# Antibody contacts on the Inhibitor I9 domain of subtilisin-like protease 9

A surface crowded with charged and polar groups poses a difficult exchange: each group that a binder covers gives up water and needs a suitable partner in return. The site studied here, on the Inhibitor I9 domain of subtilisin-like protease 9 from Arthroderma otae, mixed arginines, lysines and carboxylates with a tryptophan, across helices and loops.

Target sequence: SYIVVMKGAVTEAEFKDHQVWASRIHRRSKRDGAADGLDGLKTTFDFQGFKAYCGTFDKESIERITRSSDVDYVEADRVVKM

Starting antibody Fv: VH: QVQLLESGAELARPGASVKLSCKASGYTLADYNMQWVRQRPGQGLEWIGAINPGNGGTRYSQKFKGKATLTADTSSSTASMQLSSLASEDSAVYYCARENTIGLYWGQGTSVTVSS VL: DIQMTQSPSSLSASLGGKVTITCKANQDIDGDLAWYQHKPGKGPRLLIYYADILKSGISSRFSGSGSGRDYSFSISNLEPEDAATYYCLQMYNPNLTFGGGTKLEIK

Predicted complex (target, then binder):
């Protein structure tokens, strides 16, 4: 499980586009079998300039998400396990 | 609101250099790569290179190595491109563009005219 | 380097019609391809990203498809404002590469 935090300059529209993109790479991973049993993007937070979402992603997908320029940082629920 | 304001039109002689600027507002320049692209008259878009303003790292198209030099000044929120040894082939519109998750957000372009 | 071959280089179409433009990469780019609209005097505008995802705020008349090396972009129900030059851009490799462009005229 991961929490993805967006950079402060990210607009509402950019946040929506990022969410669609993140959901798409999860669906491709699921079709390839790498993300079986994972739900992808689950919950979004959009509160007074703070934009984030949480979800379950496979390792490859979260690495791609982390490299996105719109992402400030990613927090893992179980760092160094798995 | 994100804005990229490019410097004004340039008229130069062959062999000269020009420095084009791209001032960013509405976001922190250091957080996003900046791409540079040109379009010669009647031609398509050509990628020139990119800079990471946070660490100064650059990448260049092979065609533009030695021609273009990319820099960034985070204190003035300005990315710049210097074009050296100008020739008539360098007459074009030059764009800066900020990279994000889904693609590029473009400036309005700067015209450079090299008169023989 | 990745090469993008875009076809056709130009085309004319009637209001209300449909057009399709293609881009072919010289290697698999895993869907990391975008489509831009470019009108004179303005910077290009992003329409489609990751091959087939419509950017927020862009008309559903625009669509994209493809995978691997072969990608398509379509505009349905053509409007006068669609007259522009369209480009694909691969972003799979950080050395970005544009297709050659397609100039669309509305007659």
């Amino acid at each position: 499980s991961y929490i993805v935090v967006m950079k402060g300059a990210v607009t509402e529209a950019e946040f929506k586009d990022h969410q669609v993109w993140a959901s798409r790479i999860h669906r491709r991973s699921k079709r390839d079998g790498a993300a079986d049993g994972l739900d992808g993007l689950k919950t979004t937070f959009d509160f007074q300039g703070f934009k984030a979402y949480c979800g379950t992603f496979d390792k490859e997908s979260i690495e791609r998400i982390t490299r996105s320029s719109d992402v400030d940082y990613v927090e893992a629920d179980r760092v160094v396990k798995m | 609101q994100v804005q990229l304001l490019e410097s004004g039109a340039e008229l130069a002689r062959p062999g000269a250099s020009v420095k084009l600027s791209c001032k960013a507002s509405g976001y922190t320049l250091a957080d996003y790569n900046m791409q540079w692209v040109r379009q010669r008259p009647g031609q398509g878009l050509e990628w020139i290179g990119a800079i990471n303003p946070g660490n100064g790292g650059t990448r260049y198209s092979q065609k533009f190595k030695g021609k273009a030099t990319l820099t960034a000044d985070t204190s003035s929120s300005t990315a710049s491109m210097q074009l050296s040894s100008l020739a008539s082939e360098d007459s074009a519109v030059y764009y800066c563009a900020r990279e994000n998750t889904i693609g590029l957000y473009w400036g309005q372009g700067t015209s450079v005219t090299v008169s023989s | 380097d990745i090469q993008m071959t875009q076809s056709p280089s130009s085309l004319s179409a009637s209001l209300g019609g449909k057009v399709t433009i293609t881009c072919k990469a010289n290697q698999d780019i895993d869907g990391d391809l975008a489509w831009y609209q470019h009108k004179p005097g303005k910077g290009p505008r992003l329409l489609i990203y990751y091959a087939d995802i419509l950017k927020s705020g862009i008309s559903s008349r625009f669509s994209g498809s493809g995978s691997g090396r072969d990608y398509s972009f379509s505009i349905s129900n053509l409007e006068p404002e669609d007259a522009a030059t369209y480009y694909c851009l691969q972003m799979y490799n950080p050395n970005l590469t544009f297709g050659g462009g397609t100039k669309l005229e509305i007659k």

All structures and binding effects were computed from models of the complex, and none was measured. Binder residues carry the prefix VH or VL and are numbered sequentially along each chain; unprefixed residues belong to the target. Each mutant was built on and compared with the reference, the best design up to that point.

## CDR-H3 and the surrounding contacts

The first mutant combined VH G26R, at a CDR-H1 glycine that grazed A9, with VH N100D, at a CDR-H3 asparagine lying against D70. With these changes, the complex was predicted to be less stable. The mutant could not be placed reliably on the target. Repulsion between the new carboxylate and D70 was plausible, although the added arginine could also have contributed.

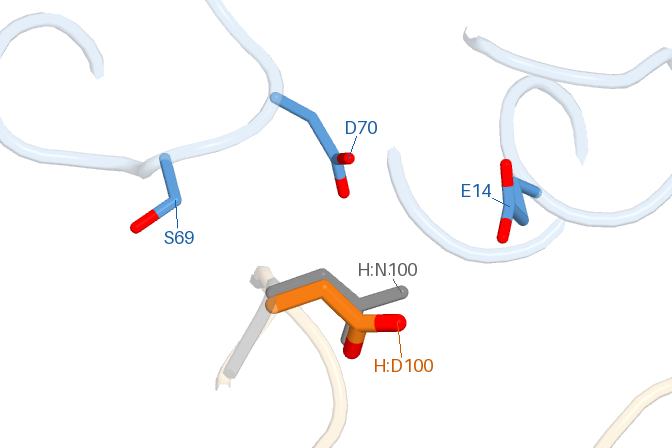
VH N100D overlaid on the reference pose near E14, S69 and D70, with the old side chain gray, the new one orange and target residues blue. Here and below, any dashes link polar atoms that lie close in one sampled model; only those that persist from model to model count as bonds in the text.

VH T101N, VL Y50D and VL S56L came next. VH T101 had hydrogen-bonded to H18, S68 and D70 while resting against H18 and W21. In CDR-L2, VL Y50 had contacted W21, R24 and R28 and hydrogen-bonded to R64, and VL S56 had hydrogen-bonded to D17. The predicted direction of binding was downward. No dependable pose emerged, perhaps because several polar contacts were disturbed at once.

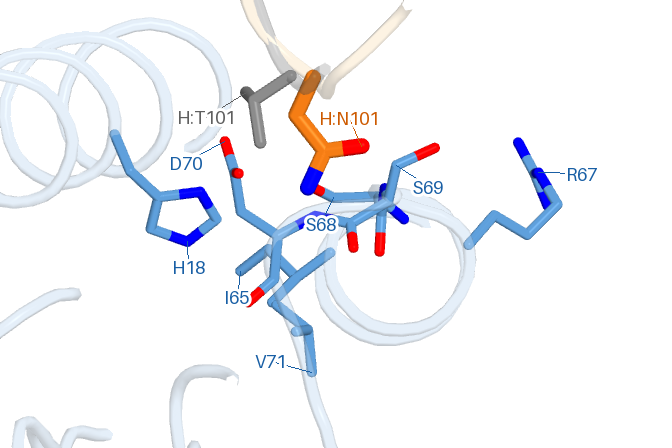
VH T101N overlaid on the reference pose, with target residues including H18, S68 and D70.

Another mutant carried VH Y32W, VL Y49R and VL D52T. VH Y32 had lain against K7, S69 and D70, hydrogen-bonding to the last. The framework residue VL Y49 had contacted D17 and W21, and VL D52 had formed a salt bridge with R24. The models marked this as probably a worse binder. Its geometry was uncertain, but trading an acid away and adding an arginine may have suited the basic helix poorly.

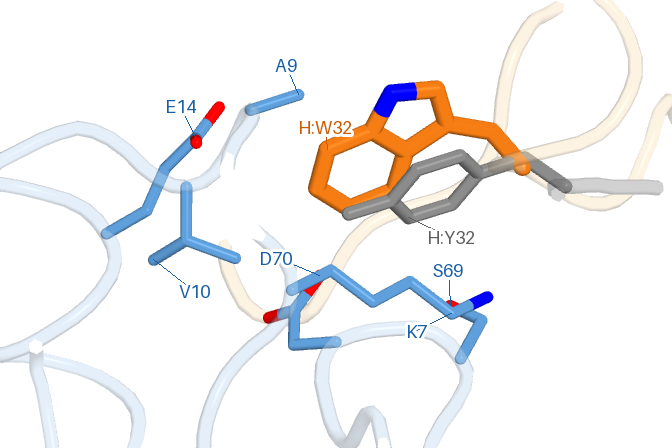
VH Y32W among K7, A9, V10, E14, S69 and D70.

VH N100K and VH T101F altered the CDR-H3 residues facing D70, H18 and S68, while VL Y50F removed the hydroxyl from the tyrosine bonded to R64. For this binder, the set was expected to hinder binding. No trustworthy placement was found. Phenylalanine cannot reproduce threonine's side-chain hydrogen bonds, which offered one possible explanation.

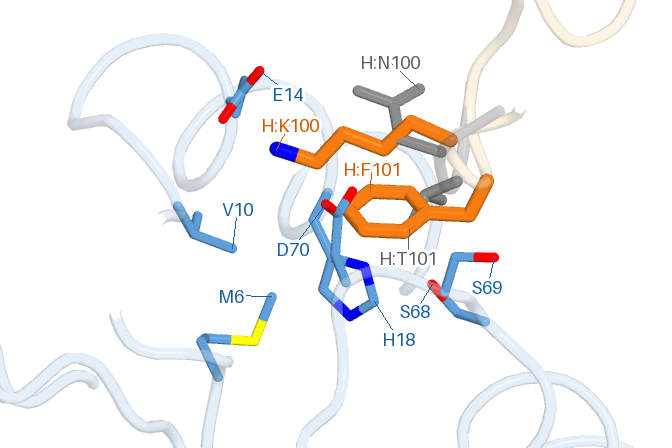
VH T101F and VH N100K overlaid on the reference pose near E14, H18, S68 and D70.

## The arginine-rich helices and the D70 loop

VH N52D changed a CDR-H2 residue with no persistent contact, VH I102V shortened a side chain lying against D17, and VL Y50T replaced the ring beside W21, R24 and R28. Once the binder acquired these changes, the modelled complex was far more stable, and all three entered the reference.

VH D52 stayed off the target, and VH V102 still met D17. VL T50 contacted W21 and R24 and made a backbone hydrogen bond with R28. Elsewhere, VH E99 gained a hydrogen bond to S69, VL Y49 shifted its bond from the backbone of D17 to the side chain, and VL S56 released D17. A smaller residue at VL 50 may have let the Fv settle differently, although no change was tested alone.

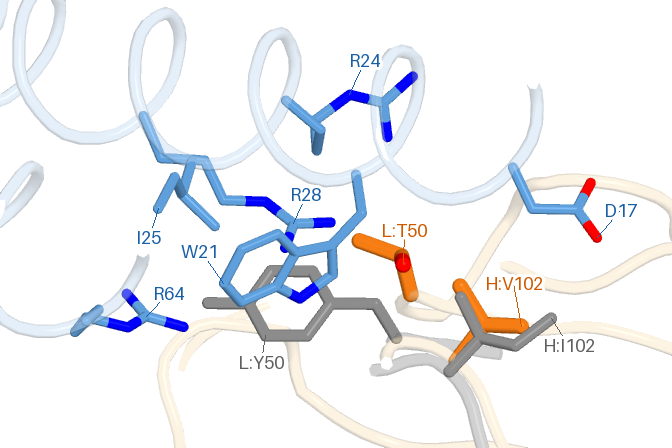
VL Y50T and VH I102V with D17, W21, R24, R28 and R64.

VH Y32R and VH T101V replaced hydrogen-bond partners of D70, and VL D32S removed a CDR-L1 acid paired with R64. Predicted binding moved sharply downward, and the pose was unresolved. Valine resembles threonine in shape but lacks its hydroxyl, so all three changes may have cost well-matched polar interactions.

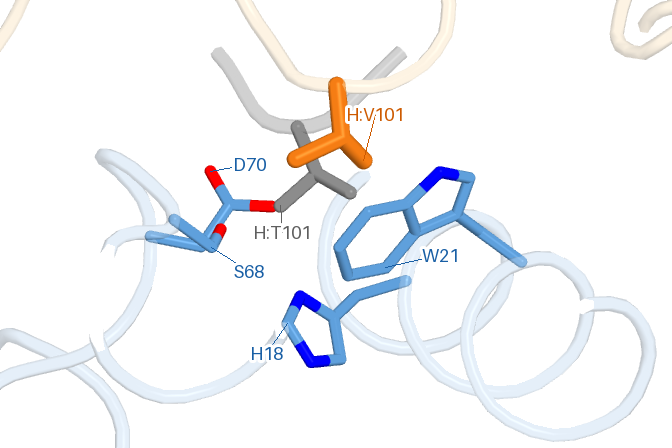
VH T101V beside H18, W21, S68 and D70.

The next mutant combined VL T50E, facing W21, R24 and R28, with VL K55R, at a salt bridge to D17, and VL Y92K, at a CDR-L3 contact with R64. The computation indicated a probably neutral change, and the reference was kept. VL E50 formed a salt bridge with R28, but VL R55 only brushed D17, VL K92 left the target, and VL D30 lost its pairing with R64. Gains and losses apparently cancelled.

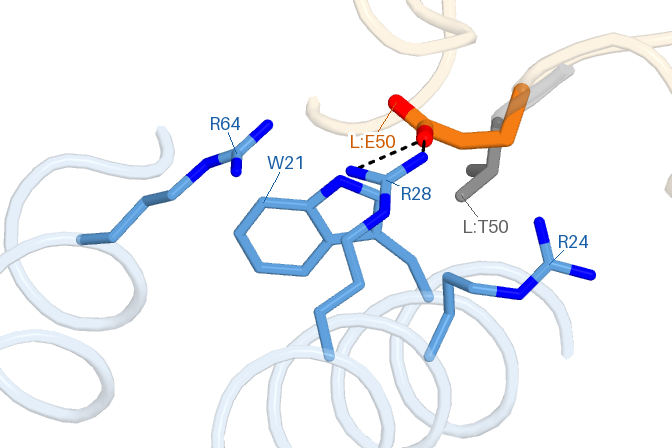
VL T50E with W21, R24, R28 and R64.

VH D31L and VL G31L put leucines at positions that had made backbone hydrogen bonds with K7 and R28, respectively, while VH T101H placed a ring beside H18, S68 and D70. Together they were predicted to hinder binding severely. The models settled on no reliable arrangement. Histidine may have been unable to match threonine's fit in that polar niche.

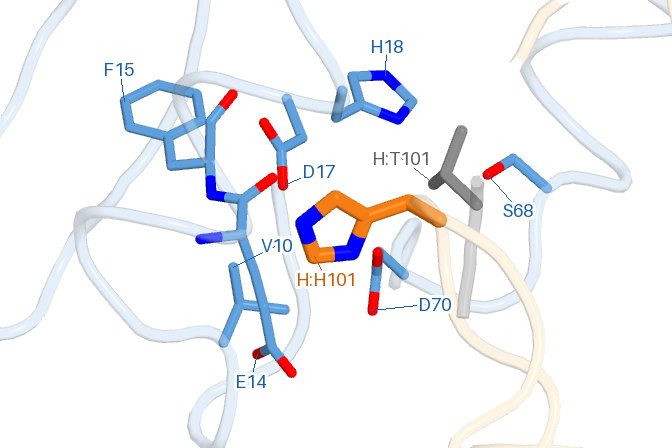
VH T101H overlaid on the reference pose near E14, D17, H18, S68 and D70.

VH Y32F removed the hydroxyl from the tyrosine bonded to D70, and VL Y92Q replaced the ring resting against R64. Given this pair, the complex was expected to be less stable. VH F32 contacted K7, A9, S69 and D70 without the hydrogen bond, VL Q92 scarcely reached R64, and VH E99 lost its bond to S69. The ring's contacts seemingly could not offset these losses.

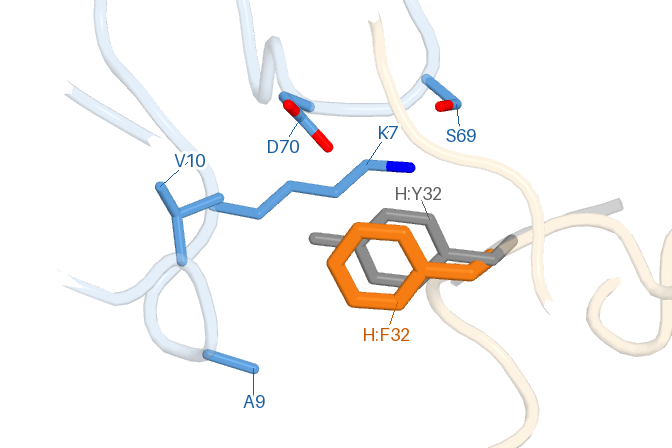
VH Y32F among K7, A9, V10, S69 and D70.

## CDR-H2, CDR-H3 and the VL loops

VH P53R in CDR-H2 and VL N95L in CDR-L3 changed residues that had no lasting contact with the target. Predicted binding showed no clear movement, and neither change was retained. Both new side chains also stayed unengaged. VH N100 gained a hydrogen bond to E14, and the bond between VH E99 and S69 became a backbone one, apparently to little net effect.

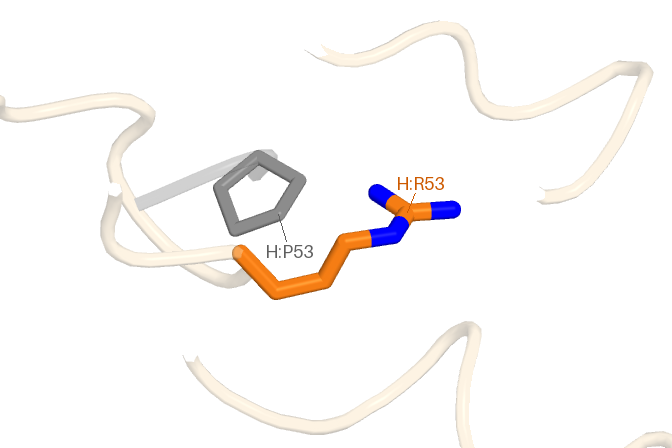
VH P53R, with no target residue near enough to be drawn.

VH T101S removed a methyl group from the residue against H18 and W21, VL D30E lengthened an acid that contacted R28 and R64, and VL T50Y restored the original tyrosine beside W21 and R24. By prediction, this was probably a much worse binder. VH S101 kept the hydrogen bonds but no longer nestled against H18, VL E30 lacked the R64 salt bridge, and VL Y50 missed W21. VH E99 also released S69. Hydrogen bonding at VH 101 thus seemed insufficient to protect the interface, though the methyl group's share of the loss was unknown.

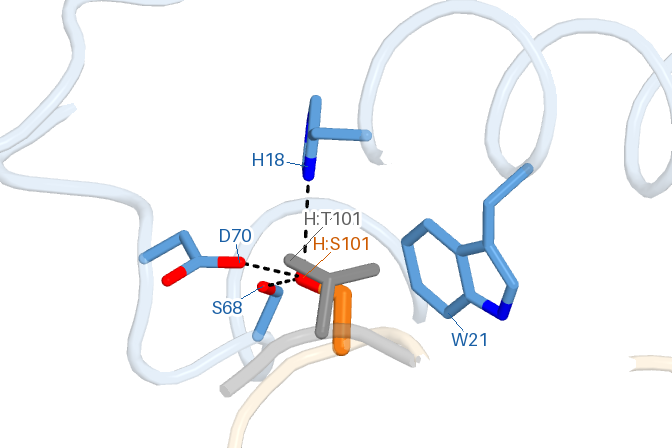
VH T101S beside H18, W21, S68 and D70.

VH P53R was then paired with VL S56Y; neither position touched the target consistently in the reference. For this binder, the pair was predicted to help binding, and both changes were carried forward. VL Y56 lay against A13 and K16 and made a backbone hydrogen bond with D17. VH R53 now contacted S69 and bonded to the backbone of R67, despite the nearby positive charge of K7. VH N100 gained a bond to D70, while VL D30 lost its R64 salt bridge. Since the earlier mutant with VH P53R had been neutral, the tyrosine's cover of the helix probably mattered, alone or together with the arginine.

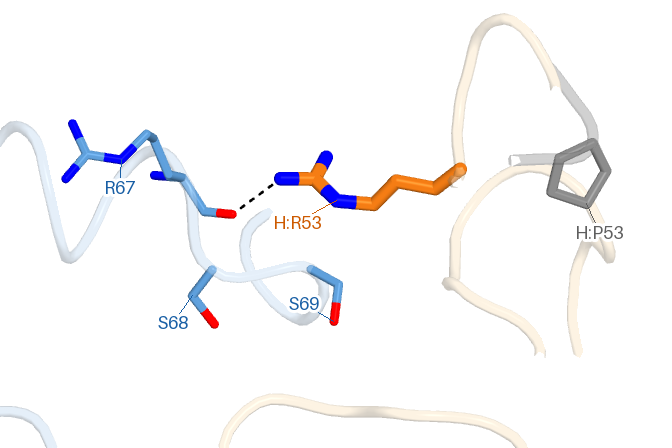
VH P53R near R67, S68 and S69, with the previous binder overlaid on the new pose.

## Contacts around K7, R28 and K16

VH D31L, at the contact with K7, was combined with VL G31L, at a glycine that now had no regular partner. With both leucines, the modelled complex was less stable. VH L31 preserved the K7 contacts, and VL L31 skimmed R24 and R28. However, the adjacent VH Y32 lost S69 and D70, suggesting an indirect cost through displacement of CDR-H1.

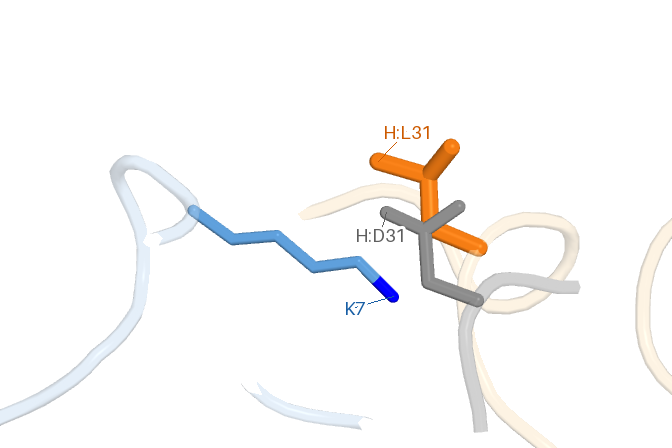
VH D31L beside K7.

VH D31L, facing K7, was also tried with VL L54P, at a residue in marginal contact with D17. The direction of predicted binding was downward. Both positions kept their contacts, but VH Y32 again lost D70, and VH R53 came away from S69. This recurrence suggested that VH D31 helped to position its neighbour, although its replacement was never examined alone.

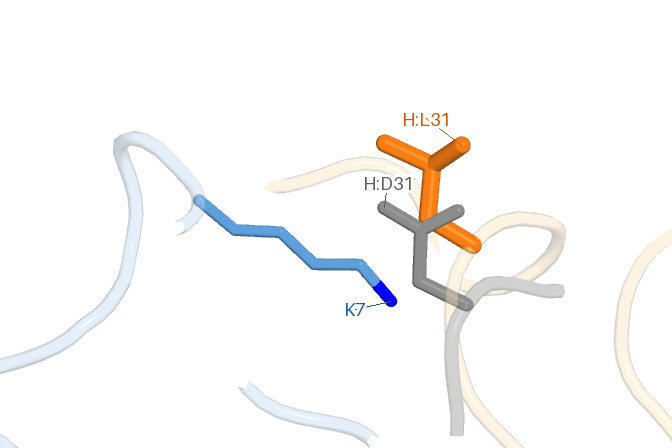
VH D31L and the target's K7.

VH G54D, VL G31L and VL M91D altered three positions without stable target contacts. The models rated this as probably a better binder, and it became the reference. VL L31 rested against R28, while neither aspartate engaged the target. VL D32 gained a salt bridge with R28, VH V102 reached W21, and VL Y56 hydrogen-bonded to K16, although VL K55 lost its salt bridge with D17. Leucine may have steadied the aliphatic stem of R28 for pairing; direct contacts did not explain any role for the aspartates.

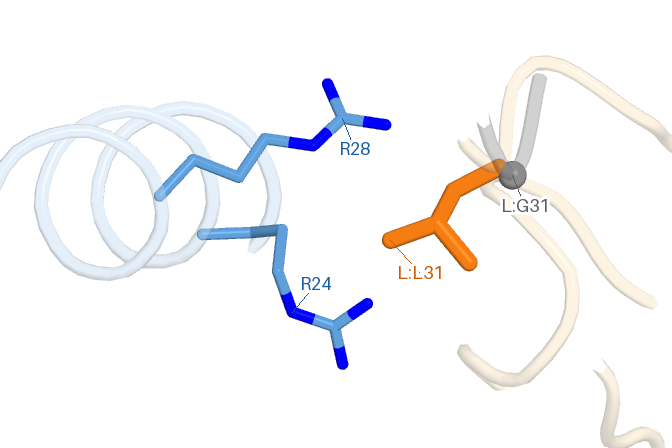
VL G31L beside R24 and R28.

VH Y32F, VL D52N and VL Y56W changed the polar partners of D70, R24 and K16, respectively. In this binder, they were computed to hinder binding. Both new rings stayed against the target but lacked the tyrosines' side-chain hydrogen bonds, and VL N52 offered R24 a hydrogen bond in place of a salt bridge. VH N100 also lost D70. Similar shapes apparently did not substitute for the hydroxyls and charge.

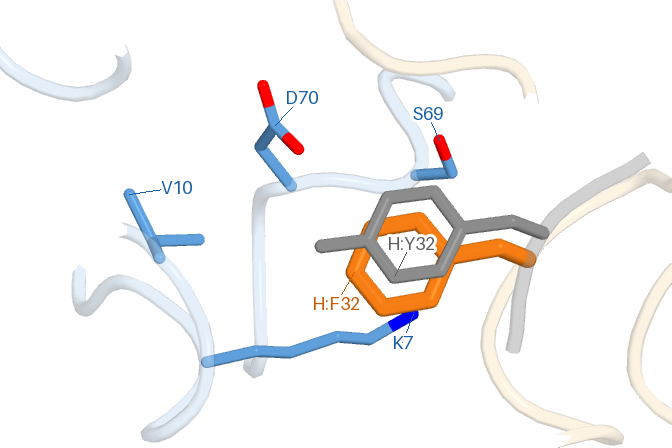
VH Y32F with K7, V10, S69 and D70.

VH N100G removed a side chain at a hydrogen-bonded contact with D70, and VL Y56I replaced the ring covering A13 and K16. Assuming these changes, the complex was predicted to be less stable. VH G100 hardly met D70, VL I56 contacted D17 but neither A13 nor K16, and VH E99 lost its backbone bond with S69. The shorter residues probably lacked the necessary reach.

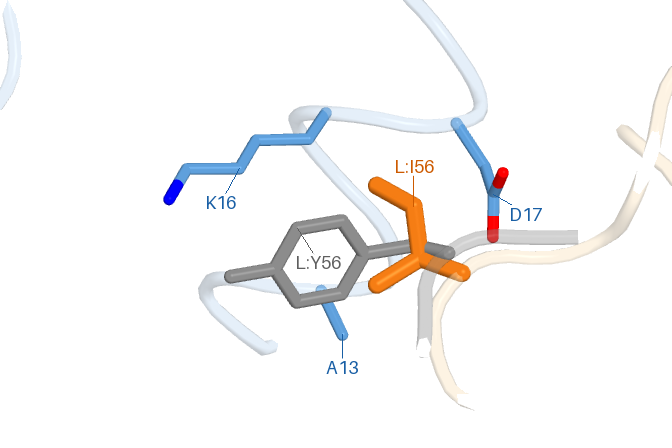
VL Y56I with A13, K16 and D17.

## The whole interface

The best design overall carried VH N52D, VH P53R, VH G54D and VH I102V, together with VL G31L, VL Y50T, VL S56Y and VL M91D. It was predicted to bind far better than the starting Fv, and its interface was modelled with confidence.

Final sequence: VH: QVQLLESGAELARPGASVKLSCKASGYTLADYNMQWVRQRPGQGLEWIGAIDRDNGGTRYSQKFKGKATLTADTSSSTASMQLSSLASEDSAVYYCARENTVGLYWGQGTSVTVSS VL: DIQMTQSPSSLSASLGGKVTITCKANQDIDLDLAWYQHKPGKGPRLLIYTADILKYGISSRFSGSGSGRDYSFSISNLEPEDAATYYCLQDYNPNLTFGGGTKLEIK

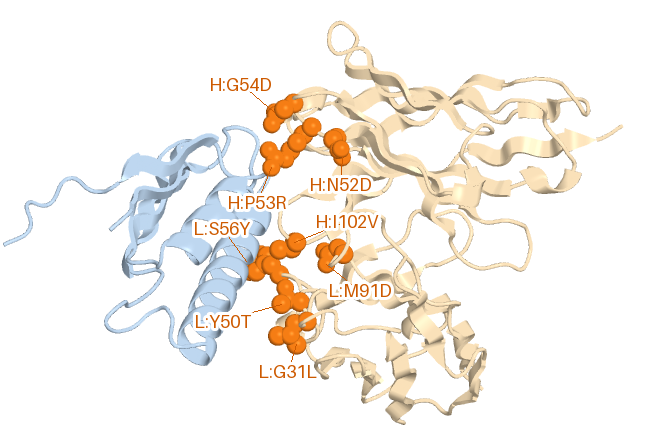
The final complex, with the target pale blue, the binder pale orange and side chains that differ from the start as orange spheres.

The predictions favored a closely fitted polar centre around D70. Threonine at VH 101 bonded to H18, S68 and D70 while touching W21, supported by tyrosine at VH 32 and asparagine at VH 100. Around them, VH D31 met K7, VH R98 paired with E14, VH R53 reached the backbone of R67, and VH V102 lay against D17 and W21.

Along the helices, the models favored acids at VL 30, VL 32 and VL 52 facing R24, R28, R31 and R64, and tyrosines at VL 49 and VL 56 around D17 and K16. Aliphatic side chains suited VL 31, against R28, and VL 53, against V20 and R24. At VL 50, designs with threonine or glutamate fared better than those with tyrosine.

The predictions argued against replacing VH T101, VH Y32, VH N100 or VH D31, and against neutralizing the acids paired with target arginines, since every mutant that did so fell behind its reference. Because changes always came in groups, these preferences remained inferences. Overall, the models favored preserving the polar centre while adding contacts at its edges.